A binder for this site on a flavin reductase family protein faces a mixed chemical problem. The target's strands carry arginines and glutamates, which are costly to take out of water, while a neighboring loop presents histidine, small nonpolar groups and polar backbone. A single surface must accommodate both regions, here that of a 71-residue minibinder.

The target sequence is: MGDLPSERKRLSAASLREAFSHFPSGVVAIAAETGGTRIGLTASTFVPVSLEPPLVSFCVQNTSETWPRIKHLPVLGISVLAESHDEAARMLASKTGDRFAGLETVSSCAGAVFVRDTSVWLETTIEQEVPAGDHTIVILRIRDVTVQGSIAPIVFHRSGFRRLS

The starting binder, which serves as the first lead, is: NDDANAVSEPLADRIFDVPDGTIDILARLVRYPSGRKRLYLIAWPRLAEGGDPEALARETAERLAEVLRSL

In silico complex, binder last:
């Protein structure tokens, strides 16, 4: 693709979001509970980082109102969302309403919250937070892993939820 | 049951990781601006194949007690 200097667009949030949307990703739910209340958010920036030590990461917006409420809890549950969870992903990202209404979850003894009917559950603790512009990279240590059968994941691509096939 | 964690900064976090991978322990003491304290003490013991679950349980209890004495 050649450069057209007279038509070259400036870097903008909208242009970058469009460019990033072409990279397909999975979606994870990150959730925990305290006092019977479930707190959670979603991320499409989940990345496995290391096998030894066992590390994963995701990015959270510095303006998130949820992250300050959840990050000081002792453990966080991570669930790899399935193709059936497009509405759940939207609800977990919502600013309003009960984000977990109609969503079946399981809690660990330490308060990690996992979404049912997902292929992977990771019980994690925060290892490091790394400032990165308008986001923070959160590195988490995996403390426990559950893998559940052949459940197909949801895909996020071009700002929409897709199935693998 | 309460929103104390939504506005609180933790005072201390202490994590004991066992390098042999047998027992991970998280000990975390959270102090809130109100003066209220909460202690989280969580263990992830891992039983090796052929291992003795009762011996692991006793070792886990001993290590938890050591962490509590150090707080």
């Amino acid at each position: 693709m050649g450069d057209l200097p007279s038509e070259r667009k400036r870097l903008s949030a909208a242009s970058l979001r469009e460019a990033f949307s072409h990279f397909p990703s999975g979606v994870v739910a990150i959730a925990a509970e305290t006092g019977g209340t479930r707190i959670g958010l979603t991320a499409s920036t989940f990345v496995p980082v290391s096998l030894e030590p066992p590390l994963v990461s995701f990015c959270v917006q510095n303006t998130s109102e949820t992250w300050p409420r959840i990050k000081h809890l002792p453990v966080l549950g991570i669930s790899v969302l399935a193709e059936s969870h497009d509405e759940a992903a939207r609800m977990l990202a919502s600013k309003t309403g009960d984000r977990f209404a109609g969503l079946e979850t399981v809690s660990s003894c330490a308060g990690a919250v996992f979404v049912r009917d997902t292929s992977v559950w990771l019980e994690t603790t925060i290892e490091q937070e790394v400032p990165a512009g308008d986001h923070t990279i959160v590195i988490l240590r995996i403390r426990d892993v559950t893998v559940q059968g052949s459940i197909a994941p949801i895909v996020f691509h071009r700002s929409g939820f897709r199935r693998l096939s | 049951n309460d929103d104390a964690n939504a506005v609180s900064e933790p005072l201390a976090d202490r994590i004991f990781d066992v390098p042999d991978g047998t027992i991970d322990i998280l000990a975390r003491l959270v102090r809130y601006p109100s003066g209220r304290k909460r202690l989280y003490l969580i263990a992830w013991p891992r039983l090796a194949e052929g291992g003795d679950p009762e011996a692991l349980a006793r070792e886990t209890a001993e290590r938890l007690a050591e962490v509590l004495r150090s707080l």

All structures and outcomes here are computed, with nothing measured in a laboratory. Every change is made to the binder and judged against the current lead.

The first trial puts arginine in place of Asp17 and histidine in place of Arg46, and the predicted result is poorer binding. In the lead, Asp17 on the first strand forms salt bridges with target Arg141 and Arg143, while Arg46 on the third strand hydrogen-bonds to the latter's backbone. The variant cannot be placed reliably. Repulsion between arginines is a plausible cause, although the two changes are not separated.

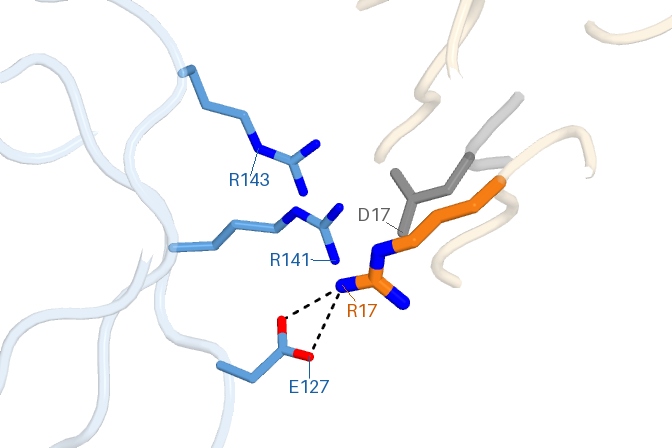
Arginine in place of Asp17 near target Glu127, Arg141 and Arg143, with the old side chain gray, the new one orange and target residues blue. Here and below, any dashes link polar atoms that lie close in one sampled model; only those that persist from model to model count as bonds in the text.

Tyrosine in place of Arg46 is predicted to give a better binder than the current lead. Both residues hydrogen-bond to the backbone of target Arg143, so the contacts alone do not explain the gain. Removing a positive charge beside that arginine may help. Tyr46 is carried forward.

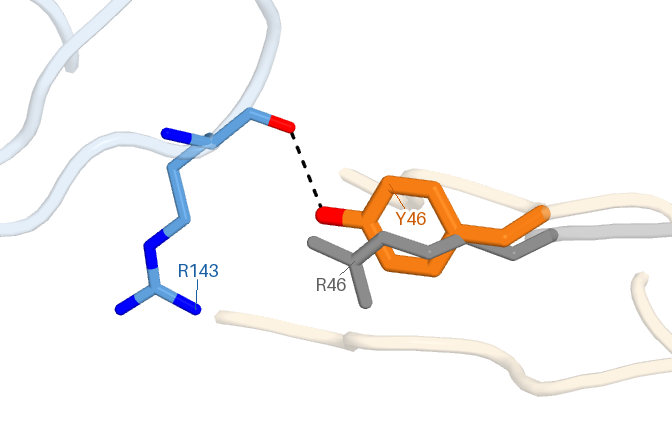
Tyrosine in place of Arg46, beside target Arg143.

Isoleucine in place of Val30 likely leaves complex formation unaffected. Either second-strand side chain rests against target His72. Elsewhere, binder Asp3 gains a backbone hydrogen bond to that histidine, and binder Asp13 approaches the like-charged target Glu127. Valine stays.

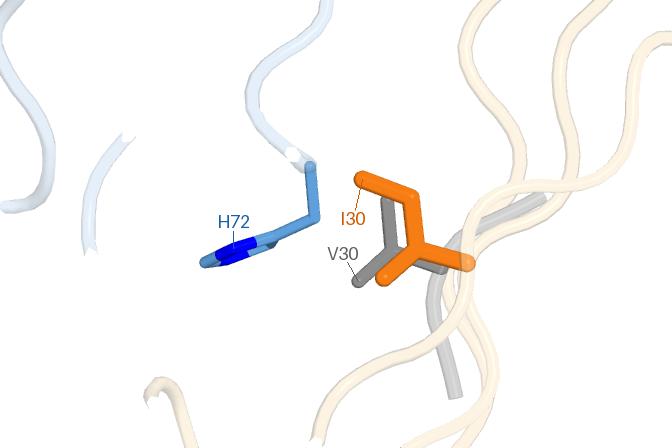
Isoleucine in place of Val30, beside target His72.

The modelled effect of tyrosine in place of Asp13 with glutamate in place of Tyr46 is to reduce binding sharply. The lead's first-strand Asp13 pairs with target Arg143, whose backbone also bonds to binder Tyr46, whereas the variant finds no dependable arrangement. Disturbing both partners of this arginine may be responsible.

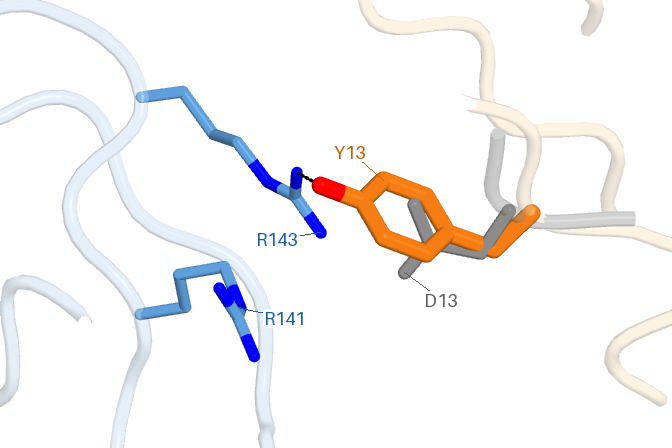
Tyrosine in place of Asp13, near target Arg141 and Arg143.

Phenylalanine in place of Leu26 with lysine in place of Arg28 makes for a better predicted binder. On the second strand, Leu26 only grazes target Pro74 and Thr125, while the larger ring lies against target Thr125 and Arg143. Arg28 by now merely brushes the target's His72 loop and Ile126, whereas lysine hydrogen-bonds to the backbone of target His72 and Leu73. Either improvement in fit could account for the gain, and both changes enter the current lead.

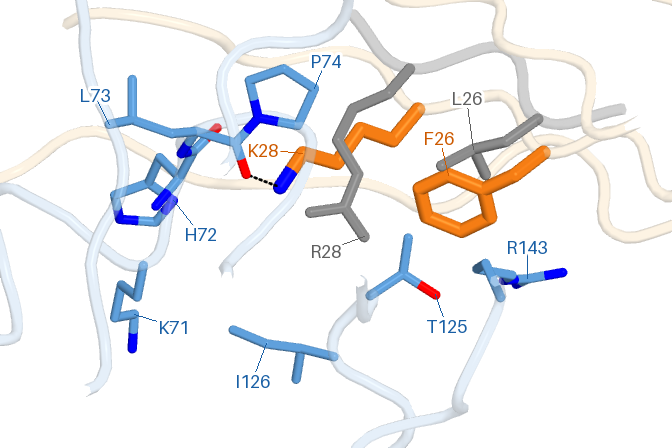
Phenylalanine in place of Leu26 and lysine in place of Arg28, with target His72, Leu73, Pro74, Thr125 and Arg143.

For glutamate in place of Asp24, the computed verdict is essentially unchanged binding. The longer second-strand acid preserves the salt bridge to target Arg143. Binder Lys28 gains contacts with target Lys71 and His72, but binder Asp13 loses a bridge to target Arg141 and binder Phe26 leaves target Arg143. These shifts may cancel, and the change is not retained.

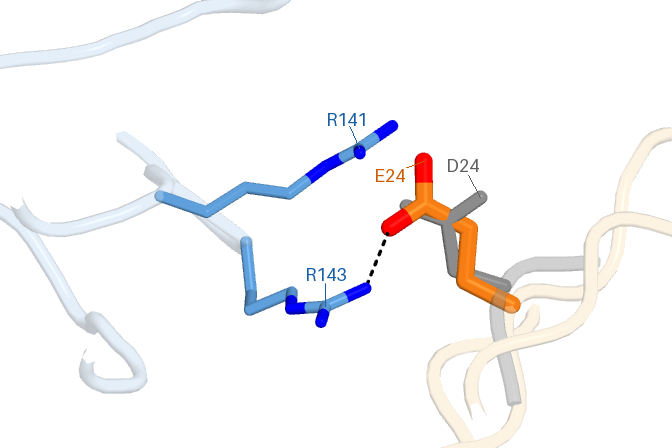
Glutamate in place of Asp24, near target Arg141 and Arg143.

Tried again on the current lead, isoleucine in place of Val30 is predicted to leave binding about the same. Packing against target His72 persists. Binder Ala6 and Ser8 lose their hydrogen bonds to that histidine, while Ser8 and Lys28 gain other contacts with its loop. The extra carbon apparently offers no net benefit, and valine remains.

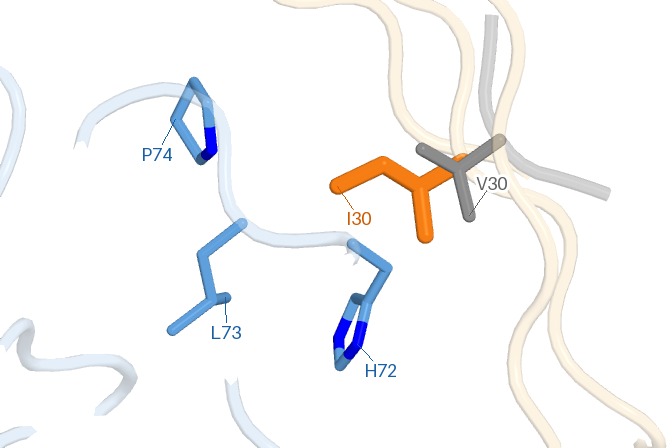
Isoleucine in place of Val30, with target His72, Leu73 and Pro74.

Arginine in place of Ala6 likely disfavors complex formation, and strongly. This residue in the binder's amino-terminal loop keeps both its backbone hydrogen bond and its packing with target His72, and binder Lys28 even gains contacts. The contacts therefore leave the loss unexplained, though added positive charge near target Arg69 might be unwelcome.

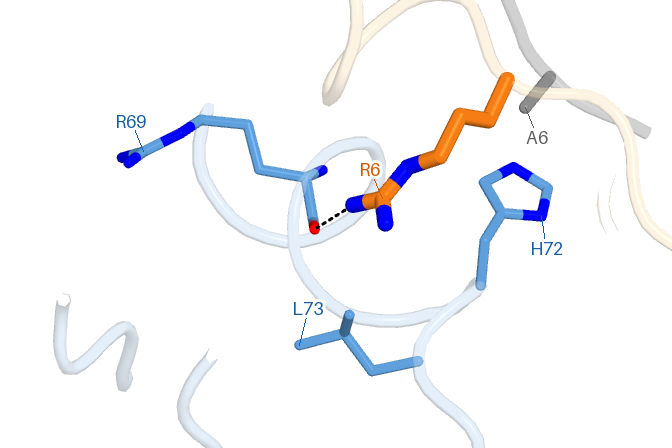
Arginine in place of Ala6, with target Arg69, His72 and Leu73.

What lysine in place of Arg38 and glutamate in place of Ile42 do to predicted binding is reduce it greatly. Both positions lie on the third strand. Arg38 makes a glancing contact with target Thr34 that lysine does not sustain. Ile42 sits against target Pro74 and Ala110, but glutamate retains only the proline. Pressing a carboxylate onto this nonpolar patch is probably costly, although its effect is not isolated.

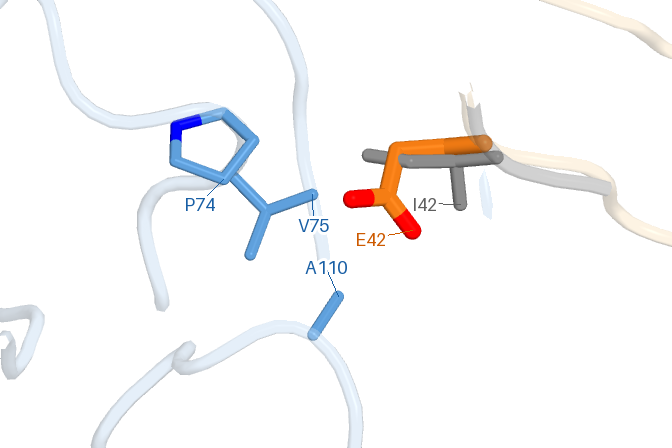
Glutamate in place of Ile42, with target Pro74, Val75 and Ala110.

Phenylalanine in place of Ser8 with arginine in place of Lys28 makes for a far worse binder in the model. The first-strand serine's hydrogen bond to target His72 gives way to ring packing against target Lys71 and His72, and binder Ala6 loses its backbone bond to the histidine. Arginine keeps the lysine's backbone bonds and adds contacts with the same loop. The lost hydrogen bonds may matter more than the added contacts.

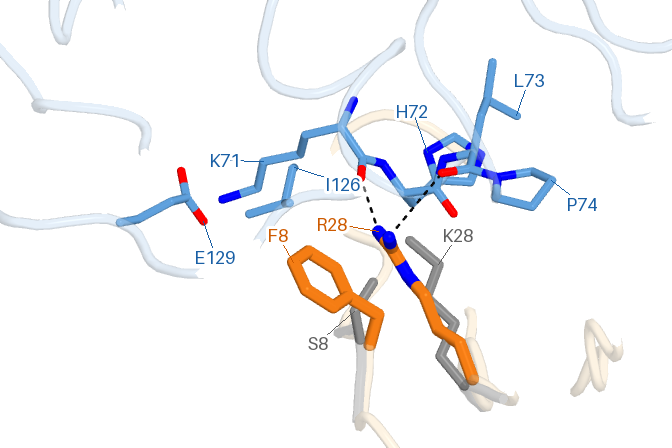
Phenylalanine in place of Ser8 and arginine in place of Lys28, with target Lys71, His72, Leu73 and Pro74.

The predicted outcome of valine in place of Pro10 with glutamate in place of Asp24 is improved binding. Neither proline nor valine holds a lasting target contact, and Glu24 maintains the bridge to target Arg143. Nearby contacts shift much as with glutamate alone, while binder Ser8 also packs against target His72 and binder Lys28 loses its bond to that residue's backbone. Because Glu24 alone is neutral on this same lead, the gain appears to require Val10, perhaps because valine suits the first strand better than proline, which lacks an amide hydrogen. Both changes are carried forward.

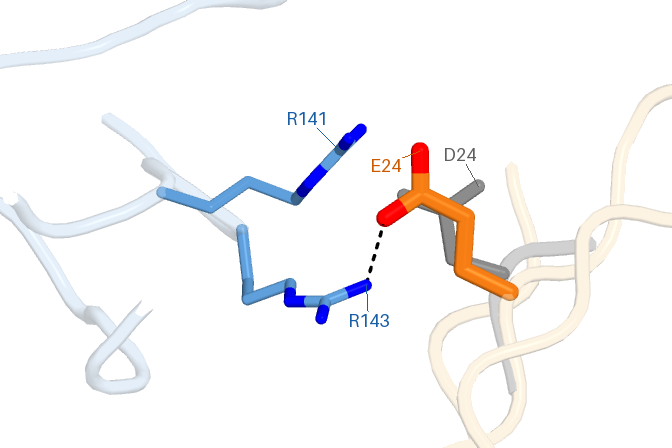
Glutamate in place of Asp24, beside target Arg141 and Arg143.

Against the current lead, tryptophan in place of Ala4 with histidine in place of Asp13 is predicted to give a much poorer binder. Ala4, in the amino-terminal loop, lightly meets target Pro68 and Arg69, and Asp13 bridges to target Arg143 despite lying near target Glu127. The variant's placement is uncertain. Added bulk, the missing acid or both could be responsible.

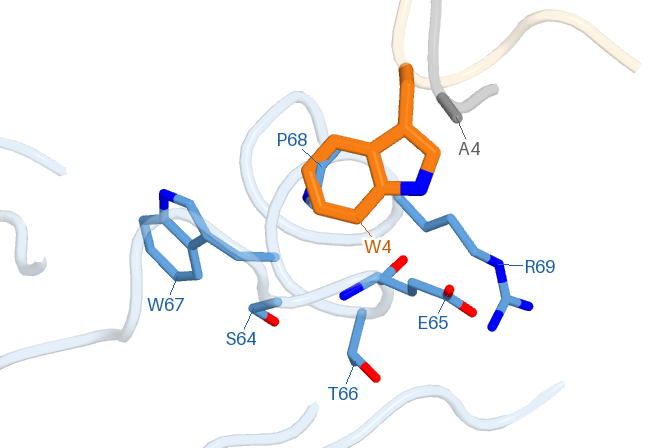
Tryptophan in place of Ala4, with the variant overlaid on the earlier design's pose near target Trp67, Pro68 and Arg69.

Phenylalanine in place of Asp13 with asparagine in place of Tyr46 is expected to disfavor complex formation markedly. Both original residues engage target Arg143, and no trustworthy complex emerges once they are replaced. The result fits a need for the acid at binder position 13, without separating it from the loss of tyrosine.

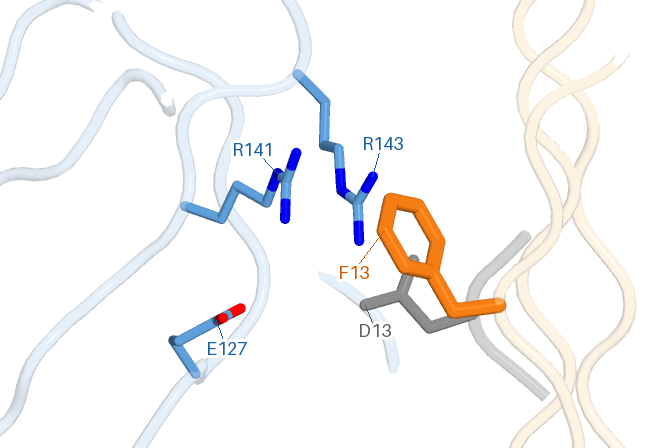
Phenylalanine in place of Asp13, near target Glu127, Arg141 and Arg143.

The effect of lysine in place of Ala4 is a large reduction in computed binding. Alanine skims target Pro68 and Arg69, whereas lysine finds no stable partner. So small a loss of contact hardly explains the result. A preference for a small residue here would fit both lysine and the earlier tryptophan.

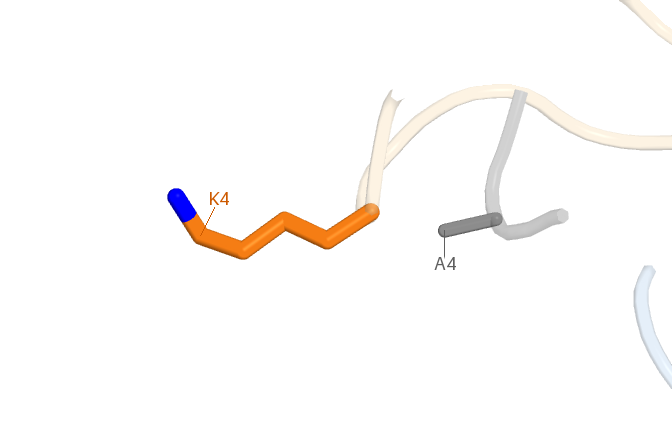
Lysine in place of Ala4, with the old binder overlaid on the new pose and no target residue close enough to draw.

Tyrosine in place of Glu24 with tryptophan in place of Tyr46 makes for a far worse predicted binder. The salt bridge from Glu24 to target Arg143 dwindles to a marginal contact, and Trp46 leans on target Asp144 instead of bonding to the arginine's backbone. Either lost polar interaction may contribute.

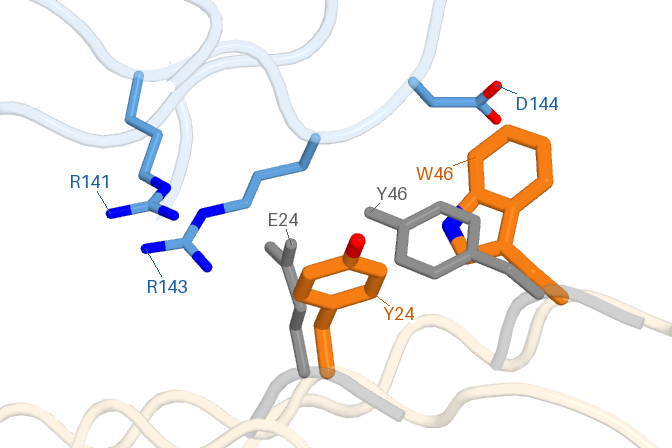
Tyrosine in place of Glu24 and tryptophan in place of Tyr46, with target Arg141, Arg143 and Asp144.

For proline in place of Glu24 with alanine in place of Phe26, the prediction is much poorer binding. Proline gives up the bridge to target Arg143 and may distort the second strand. Alanine loses the ring's packing against target Pro74 and Thr125 and scarcely reaches the arginine. Binder Ser8 and Ile42 also lose packing with target His72 and Ala110, respectively, suggesting a wider loosening.

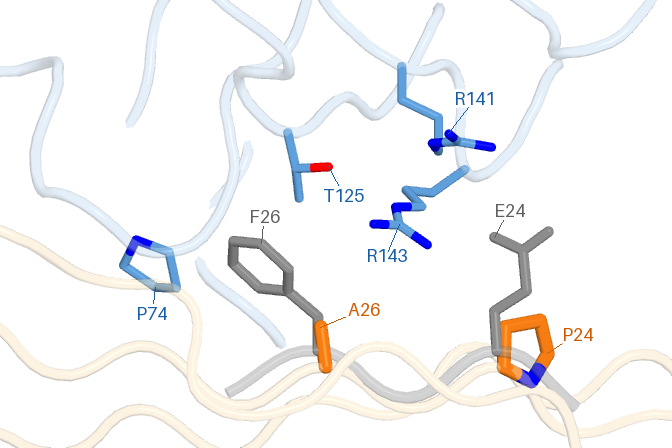
Proline in place of Glu24 and alanine in place of Phe26, with target Pro74, Thr125, Arg141 and Arg143.

The best design overall carries Val10, Glu24, Phe26, Lys28 and Tyr46. It is predicted to bind far better than the starting design, through a confidently modelled interface.

Its sequence is: NDDANAVSEVLADRIFDVPDGTIEIFAKLVRYPSGRKRLYLIAWPYLAEGGDPEALARETAERLAEVLRSL

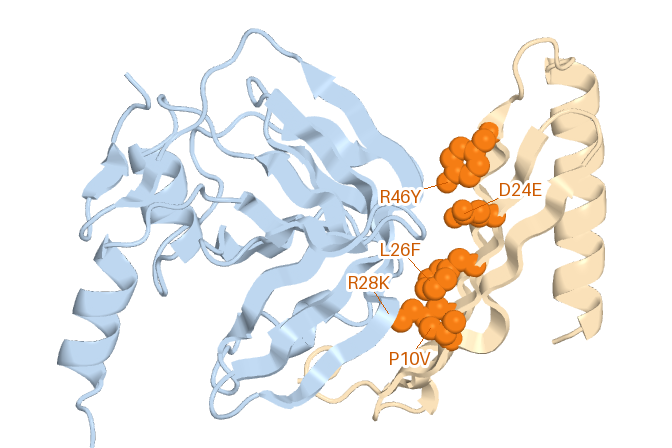
The final complex, with the target pale blue, the binder pale orange and side chains that differ from the start shown as orange spheres.

The predictions favor a binder that surrounds target Arg143, with acids at binder positions 13 and 24 and Tyr46 bonding to the arginine's backbone. At the target's His72 loop, they favor small residues at binder positions 6 and 8, lysine at 28, and valine or isoleucine at 30. Between these regions, binder Phe26, Tyr40, Ile42 and Trp44 supply aromatic and aliphatic cover for target Pro74, Val75, Ala110 and Thr125. Binder Trp44 and Arg38 also hydrogen-bond to target Glu123 and Thr34, respectively, and Val10 seems to help without a steady contact.

The predictions disfavor long basic side chains at binder positions 4 and 6. On the less direct evidence of paired changes, they also disfavor removing the acids that face the target's arginines, placing a charge at position 42, enlarging Ser8 or shrinking Phe26.